The target is a bacterial hydrolase.

Target sequence: MRHPCPCCEFLTFDESPPGTFEICPVCGWEDDDAQFRDPTYDGGANSVSLEQARINFVTIGAVDKKFLNSVREPFVEEIPD

Starting nanobody (VHH), numbered sequentially along the chain: QVQLQESGGGLVQAGGSLRLSCAASGFTISSAYNGWYRQAPGKEREFVAWIPFGSVTAYADSVKGRFTISRDNAKNTVYLQMNSLKPEDTAVYYCARLVISGGQLDQYWGQGTQVTVSS

The two are predicted to dock like this:
């Protein structure tokens, strides 16, 4: 069973956050334990906080514009019911 | 066939509250990303809030703690509860359906509802 990404909620993770170190292929979020537990913290694996990443995803399509050419649309099975 | 109908806008004094509604048809809101955007005169449309599939929500910094996005799946309706309104909240508010397509976000908009906050 796949698990929702903390940023975009598509079912792209093999293990349940936090602390998986997985990178979401749809939005670019890397699962960082500190940033999961404190969504305002911007000093972890991602250059933006989880709060900012969520906003970035719904405004530009990725957590950071540098990932726009490497992220993909979700597969049908990655869309939660 | 996708349609979004905003309602609940109006004139309110600063400090007041309004609840906006967005009735959706042609899709099921529980299977989609839903959000609110606003556009003040002379400014670009800006993000306000969004609610994805689960319980996670996101808000623009300017509205955090004052606005709450929610949905009622049985009524296929998304809400924006706006409290402690300020004159700078004056704008046309748009309900949007967000679709991930080809690595981009496509946004489908309603007609908008005017919110005017007097000082």
């Amino acid at each position: 069973m796949r698990h929702p990404c903390p940023c975009c909620e598509f079912l792209t993770f093999d293990e349940s956050p936090p602390g998986t170190f997985e990178i979401c292929p749809v939005c670019g979020w890397e699962d960082d334990d500190a940033q999961f537990r404190d969504p305002t913290y911007d000093g972890g694996a991602n250059s933006v906080s989880l709060e900012q990443a969520r906003i970035n995803f719904v405004t530009i399509g990725a957590v950071d514009k540098k990932f726009l050419n490497s992220v993909r649309e979700p597969f049908v099975e990655e869309i939660p019911d | 066939q996708v349609q979004l109908q905003e309602s609940g806008g109006g004139l309110v004094q600063a400090g007041g509250s309004l609840r906006l509604s967005c009735a959706a048809s042609g899709f099921t809101i529980s299977s989609a990303y839903n959000g609110w955007y606003r556009q003040a005169p002379g400014k670009e449309r800006e993000f306000v809030a969004w609610i994805p599939f689960g319980s996670v929500t996101a808000y623009a910094d300017s509205v955090k703690g004052r606005f709450t996005i929610s949905r009622d799946n049985a009524k296929n309706t998304v809400y924006l509860q706006m409290n402690s309104l300020k004159p700078e909240d004056t704008a046309v508010y748009y309900c949007a359906r967000l679709v991930i397509s080809g690595g981009q976000l496509d946004q489908y908009w309603g007609q908008g509802t005017q919110v005017t906050v007097s000082s």

All structures and binding effects described here are computed rather than measured, and the predictions may be mistaken.

The Phe53Met+Ile100Leu mutant is predicted to bind the target less well than the starting nanobody, which serves as the template until a mutant improves on it. In the template, Phe53 of CDR2 lies against target Glu9, Phe10, Ile79 and Pro80 and hydrogen-bonds to Glu9 through its backbone. Ile100 of CDR3 meets target Phe10, Phe57 and Pro74. Both replacements are hydrophobic, yet the mutant cannot be placed reliably on the target, which suggests that shape matters at one or both positions.

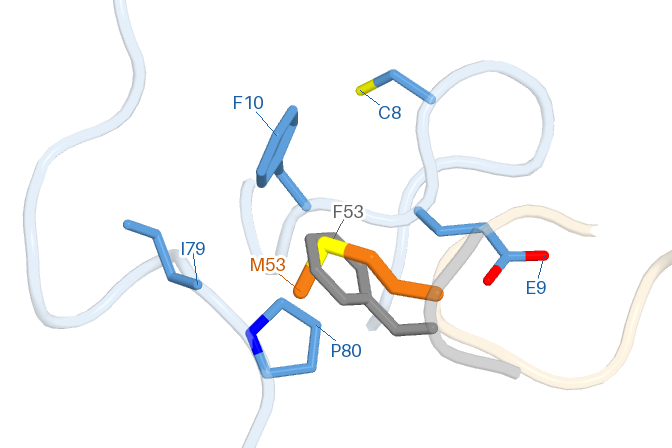
Phe53Met, with the old side chain in gray, the new one in orange, and target Cys8, Glu9, Phe10, Ile79 and Pro80 in blue. These views use one predicted model apiece and draw its polar contacts as dashes; the text goes by what most predictions agree on, which may be fewer bonds.

Phe53Arg+Ala58Asp+Ile100Lys is assessed against the template, and its predicted binding is judged worse. Charges replace the nonpolar side chains at binder positions 53 and 100, and a third appears at CDR2 position 58, where alanine only grazes target Arg54 and Ile55. No dependable binding mode emerges. The cost of burying charge against hydrophobic surface is a plausible cause, although the three effects cannot be separated.

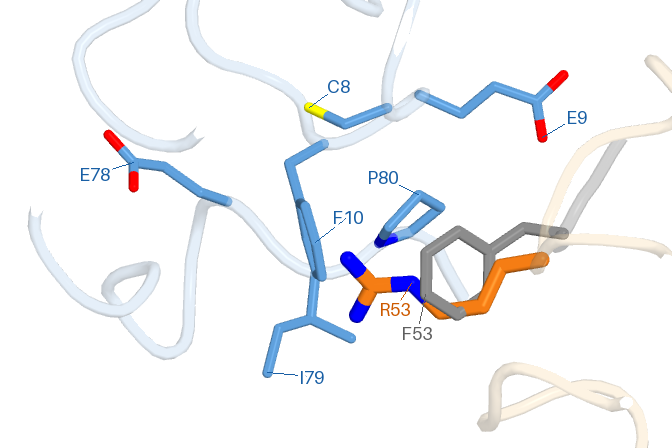
Phe53Arg, superimposed on the template's pose, near target Glu9, Phe10, Glu78, Ile79 and Pro80.

Versus the template, Phe53Pro+Val56Ile is expected to be the weaker binder. Both original CDR2 residues hydrogen-bond to target Glu9 through their backbones, and Val56 also rests against target Glu9 and Arg54. The mutant's contacts are uncertain. Proline removes the aromatic ring and the backbone NH and restricts the loop, so it is a likelier cause than the small enlargement at position 56.

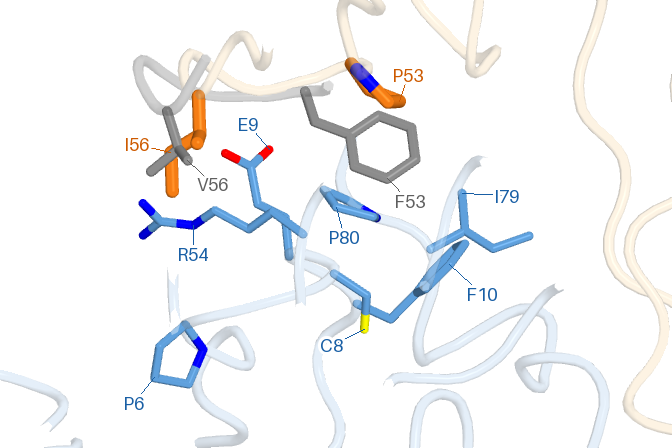
Phe53Pro+Val56Ile with target Pro6, Glu9, Phe10, Arg54, Ile79 and Pro80.

Incorporating Gly103Leu is predicted to reduce affinity. This CDR3 glycine makes only glancing contact with target Gly61, yet replacing it leaves the complex without a well-defined arrangement. The contacts do not explain the loss; the loop may need glycine's backbone freedom or lack room for leucine.

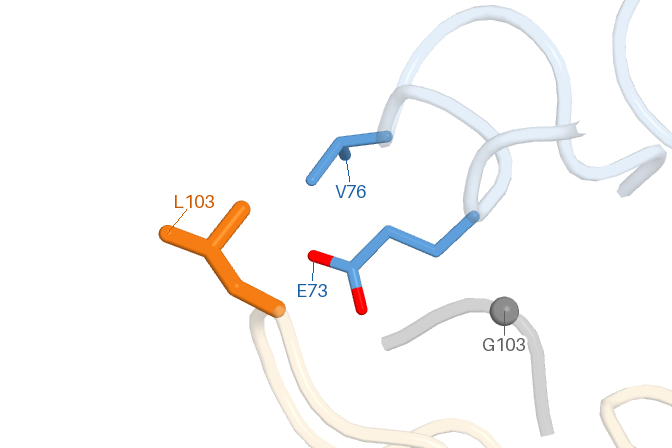
Gly103Leu, overlaid on the template's pose, with target Glu73 and Val76.

Phe53Asn+Tyr59Met+Gln107Met gives a predicted loss of affinity. Tyr59 of CDR2 and Gln107 of CDR3 are peripheral, just reaching target Ile55 and Val58, respectively, whereas binder Phe53 is closely engaged. With no trustworthy model of the mutant complex, the simplest inference is that a small polar amide cannot stand in for the phenyl ring beside target Phe10, Ile79 and Pro80.

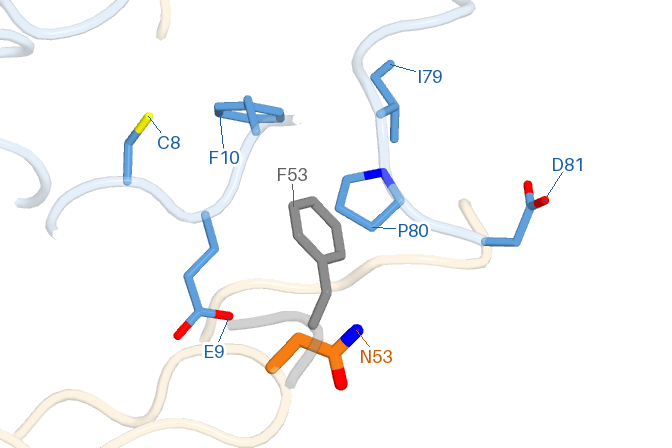
Phe53Asn beside target Glu9, Phe10, Ile79, Pro80 and Asp81.

The Leu98Asn+Ile100Met+Ser101Gly mutant is predicted to bind about as well as the template, which is retained. All three substitutions lie in CDR3. Asn98 trades leucine's nonpolar contact with target Val58 for a hydrogen bond to that residue's backbone. Met100 keeps target Phe57 but exchanges Phe10 and Pro74 for Val58, and Gly101 stays at the margin, near target Arg72, Glu73 and Pro74. The new interactions may roughly offset those given up.

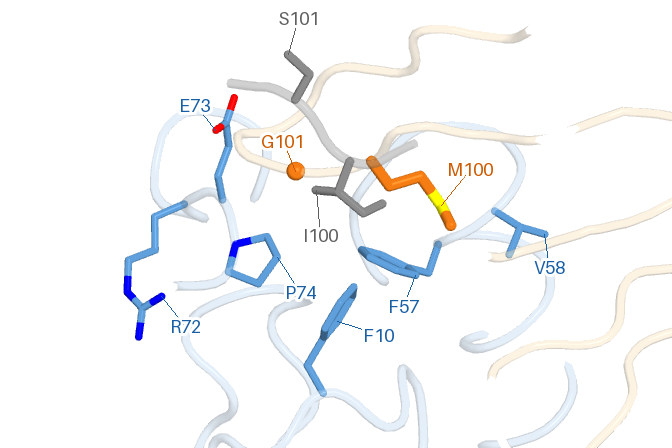
Ile100Met+Ser101Gly with target Phe10, Phe57, Val58, Arg72, Glu73 and Pro74.

When Phe53His+Ser101Gly is compared with the template, its computed binding is judged equivalent, and it is not carried forward. His53 preserves the backbone hydrogen bond to target Glu9 and the contact with Pro80. It no longer lies against target Glu9, Phe10 or Ile79, but it reaches Asp81 and hydrogen-bonds to its backbone. Binder Gly101 remains marginal, while Ile100 leaves target Phe10 and picks up Val58 and Gly61. Histidine may be tolerated because it keeps a flat aromatic ring and adds a polar interaction.

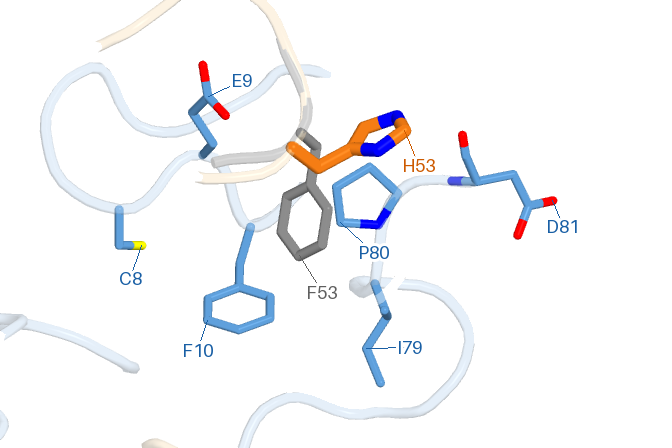
Phe53His among target Glu9, Phe10, Ile79, Pro80 and Asp81.

Relative to the template, Phe53Leu+Gly102Ser is modelled as the weaker binder. Its position on the target is unresolved. Leucine is nonpolar but lacks the flat face that Phe53 offers to target Phe10, Ile79 and Pro80. Serine replaces a CDR3 glycine that only brushes target Glu73, and could alter the loop's conformation. Either change may contribute.

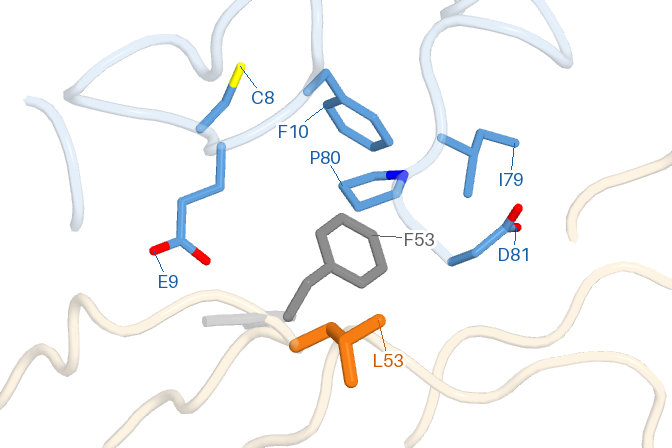
Phe53Leu, superimposed on the template's pose, with target Glu9, Phe10, Ile79 and Pro80.

Introducing Tyr33Asp+Ile100Pro+Ser101Ile is expected to lower affinity. Tyr33 of CDR1 hydrogen-bonds to the backbone of target Cys8 and sits against target Phe10, Phe57 and Val58, sharing both phenylalanines with binder Ile100. Aspartate would bring a short, charged side chain to this hydrophobic patch, and proline could distort CDR3. Binder Ser101, by contrast, has only a faint contact with target Glu73 to lose. These remain inferences, since the mutant yields no convincing complex.

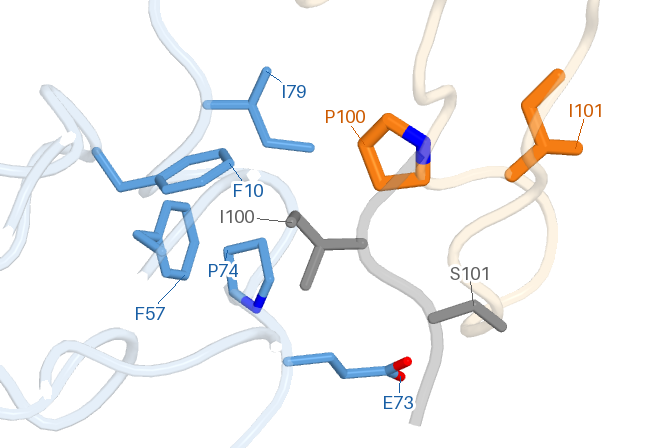
Ile100Pro+Ser101Ile, overlaid on the template's pose, with target Phe10, Phe57, Glu73, Pro74 and Ile79.

Trp50Pro+Phe53Arg+Ser55Arg leads to a predicted drop in affinity. CDR2 loses two aromatic residues: Phe53, and Trp50, which covers target Arg54 and Val58. Binder Ser55 lies at the edge of target Glu9, so arginines here might seem suited to that acidic residue, but no reliable geometry supports a salt bridge. Lost packing and a proline-constrained backbone plausibly outweigh any electrostatic attraction.

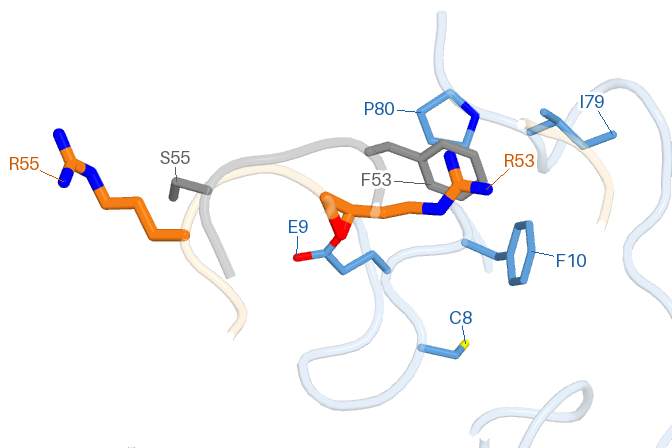
Phe53Arg+Ser55Arg near target Cys8, Glu9, Phe10, Ile79 and Pro80.

The Tyr59Val mutant and the template are predicted to bind about equally, so tyrosine stays. Either side chain at this CDR2 position scarcely reaches target Ile55, consistent with the ring contributing little to the interface. Elsewhere, binder Ile100 loses contact with target Phe10 at no evident cost.

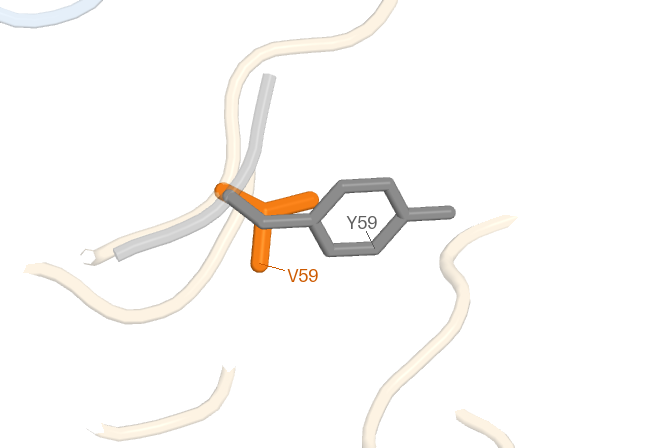
Tyr59Val, with no target residue near enough to be drawn.

Trp50Ile+Ile100Met is weighed against the template, and its modelled binding is judged equivalent; neither substitution is kept. The smaller Ile50 still meets target Val58 but no longer reaches target Arg54. Met100 retains target Phe57 and Pro74, and gains Glu73 in place of Phe10. Both binder positions appear able to accept another sizeable hydrophobic residue, at least in this combination.

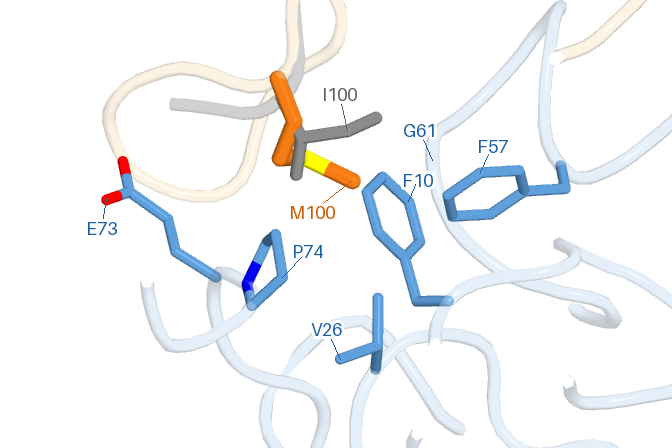
Ile100Met with target Phe10, Val26, Phe57, Gly61, Glu73 and Pro74.

Versus the template, Trp50Tyr is predicted to be an equally good binder, and the template is unchanged. Tyrosine lies against target Arg54 and Val58 as tryptophan does, suggesting that a single ring is enough for this part of the target helix. In CDR3, Ser101 gains closer contact with target Glu73, while Ile100 loses target Phe10.

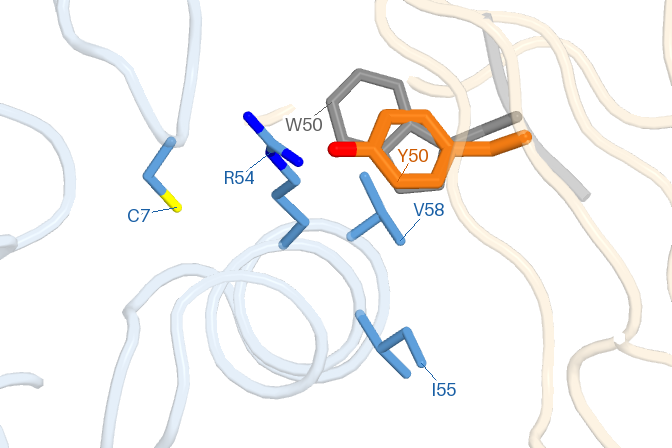
Trp50Tyr beside target Cys7, Arg54, Ile55 and Val58.

Incorporating Tyr33Thr+Leu105Gly is predicted to weaken binding. Tyr33 and the CDR3 residue Leu105 both contact target Val58. Threonine is probably too short to reproduce tyrosine's hydrogen bond to target Cys8 or its coverage of Phe10 and Phe57, and glycine offers no side chain. The mutant has no credible placement, consistent with too little nonpolar surface remaining, though neither substitution can be singled out.

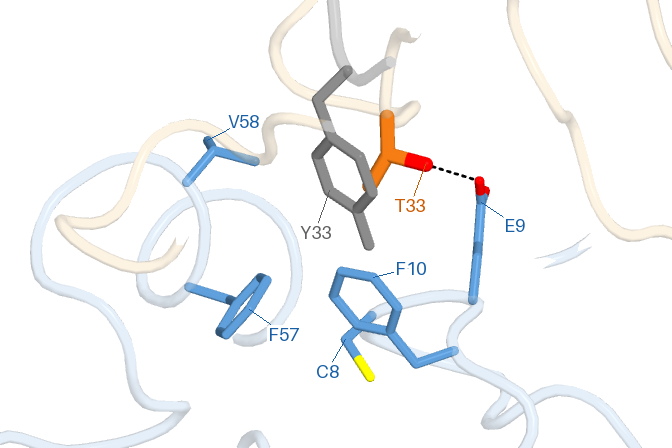
Tyr33Thr with target Cys8, Glu9, Phe10, Phe57 and Val58.

Phe53Ile alone produces a predicted loss of affinity. The template's contacts with target Glu9, Phe10, Ile79 and Pro80 give way to an ill-defined complex, and here the effect belongs to position 53. Hydrophobicity alone seems insufficient. Since only the histidine-containing mutant has matched the template after a change here, the site probably prefers a planar ring to a branched aliphatic group.

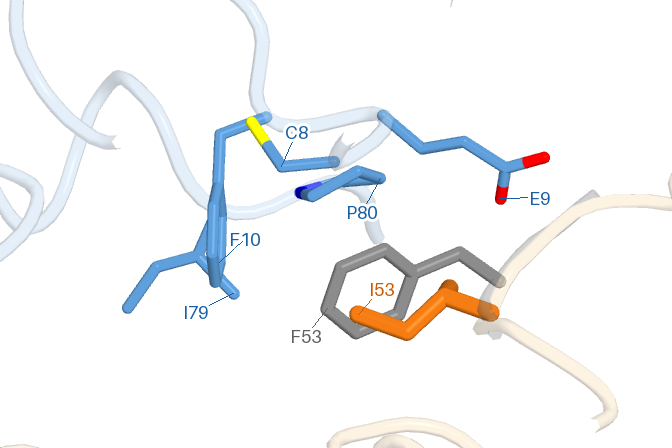
Phe53Ile beside target Cys8, Glu9, Phe10, Ile79 and Pro80.

The Gly54Arg+Val56Ile mutant is predicted to bind the target better, and it becomes the template. Both CDR2 positions keep their backbone hydrogen bonds to target Glu9, and the binder's new Arg54 also lies against that glutamate. Ile56 retains target Glu9 and Arg54 and extends to Pro6, while binder Leu105 gains target Ile60. Added packing around preserved hydrogen bonds may explain the gain, but neither substitution is isolated. The result also supports proline as the main liability in Phe53Pro+Val56Ile.

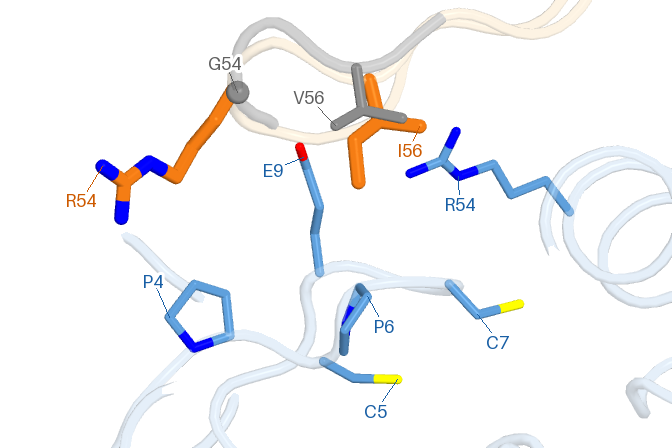
Gly54Arg+Val56Ile with target Pro4, Cys5, Pro6, Cys7, Glu9 and Arg54.

Ala58Val is assessed against this new template, and its predicted binding is judged better. Alanine at this CDR2 position hardly reaches Arg54 and Ile55 of the target helix, whereas valine rests against both. Its two additional methyl groups probably fill a small gap at the interface. The earlier aspartate, tried only alongside other substitutions, would not supply the same nonpolar surface. Ala58Val joins Gly54Arg+Val56Ile in the template.

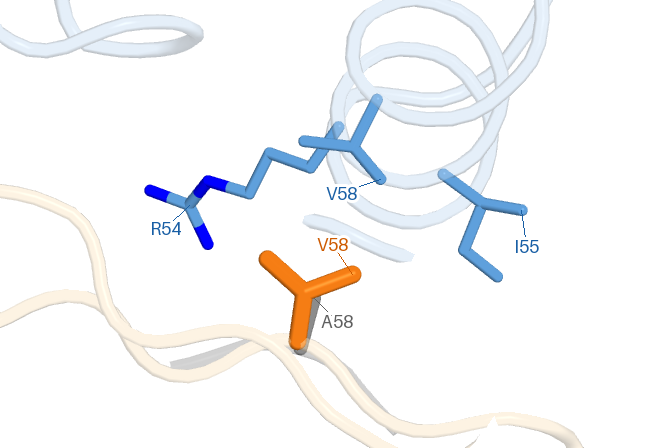
Ala58Val facing target Arg54, Ile55 and Val58.

Against the updated template, Phe53Leu+Ile100Val+Gln104Arg is predicted to be a far weaker binder and is discarded. Leu53 keeps its backbone hydrogen bond and its contacts with target Glu9, Phe10 and Pro80, but loses Ile79. The shorter Val100 holds only target Phe57, giving up Phe10 and Pro74. Neither glutamine nor arginine at CDR3 position 104 engages the target consistently. Thinner packing at two hydrophobic sites is the likely cause, despite a new contact between binder Arg54 and target Pro80.

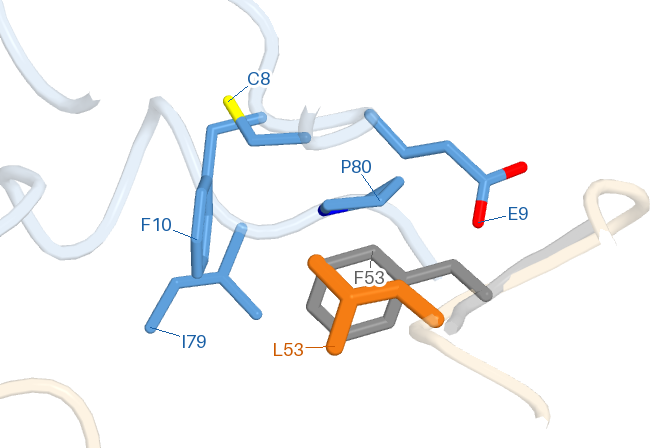
Phe53Leu with target Cys8, Glu9, Phe10, Ile79 and Pro80.

Incorporating Trp50Tyr+Arg54His+Ser55His is expected to boost affinity, and all three substitutions are adopted. In the current template, Trp50 lies against target Val58 alone; Tyr50 also meets target Arg54 and hydrogen-bonds to its backbone. His54 reaches target Pro80 and forms a hydrogen bond to the backbone of Asp81. Both histidines keep the main-chain bonds to target Glu9, although Ser55's additional hydrogen bond to it is lost, as are binder Leu105's contacts with target Thr59, Ile60 and Gly61. The new interactions presumably outweigh these losses. Because Trp50Tyr alone is neutral in the starting nanobody, the gain may depend on the histidines or on the altered surroundings in CDR2.

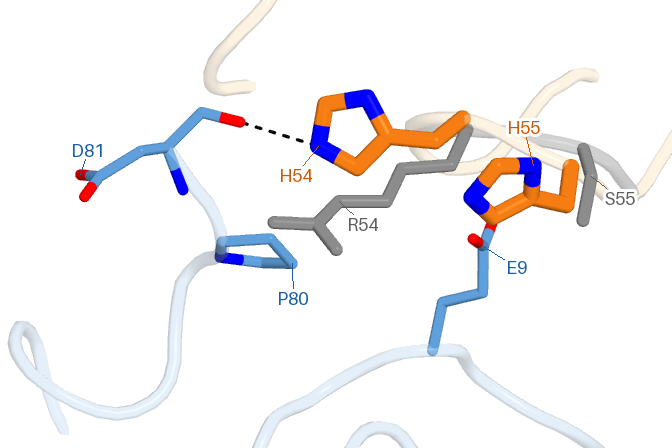
Arg54His+Ser55His with target Glu9, Pro80 and Asp81.

The best design overall carries Trp50Tyr+Gly54His+Ser55His+Val56Ile+Ala58Val, all in CDR2. It is predicted to bind far better than the starting nanobody, and its interface is modelled with moderate confidence.

Final sequence: QVQLQESGGGLVQAGGSLRLSCAASGFTISSAYNGWYRQAPGKEREFVAYIPFHHITVYADSVKGRFTISRDNAKNTVYLQMNSLKPEDTAVYYCARLVISGGQLDQYWGQGTQVTVSS

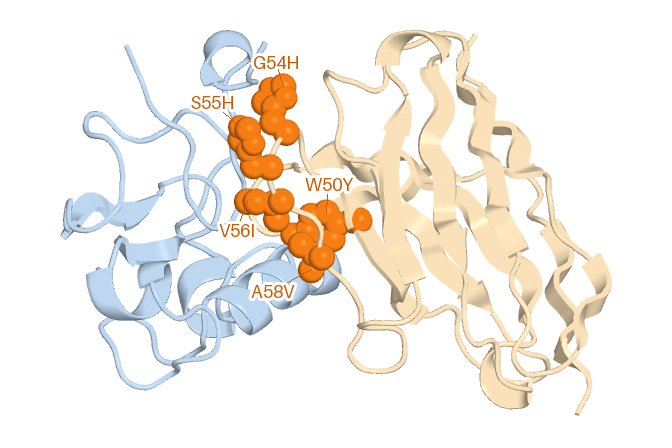
The whole final complex, with the target in pale blue, the binder in pale orange, and side chains that differ from the start as orange spheres.

The predictions favor a binder whose CDR2 backbone hydrogen-bonds to target Glu9, as positions 53 to 55 do in the final design, with close packing on either side. Binder position 53 is best served by an aromatic ring: phenylalanine against target Phe10, Ile79 and Pro80, or possibly histidine. Valine at binder position 58, beside target Arg54, is the one individually established improvement. Tyr50, His54, His55 and Ile56 are favored within combinations, with Tyr50 and His54 adding hydrogen bonds to the target backbone at Arg54 and Asp81.

The predictions also favor keeping the target's hydrophobic patch of Phe10, Phe57 and Val58 covered. Binder Tyr33 spans it while bonding to the backbone of target Cys8, and position 100 suits isoleucine, with methionine tolerated in the combinations tried. Binder Leu98, Leu105 and framework Phe47 surround target Val58, and framework Lys64 forms a salt bridge with target Glu51, although neither framework residue is tested by substitution. Binder positions 59 and 101 appear more permissive. The changes to avoid are nonaromatic residues at binder position 53 and leucine in place of Gly103 and, on the weaker evidence of combined substitutions, short side chains at 33, 100 or 105 and charges or prolines at the hydrophobic contact positions.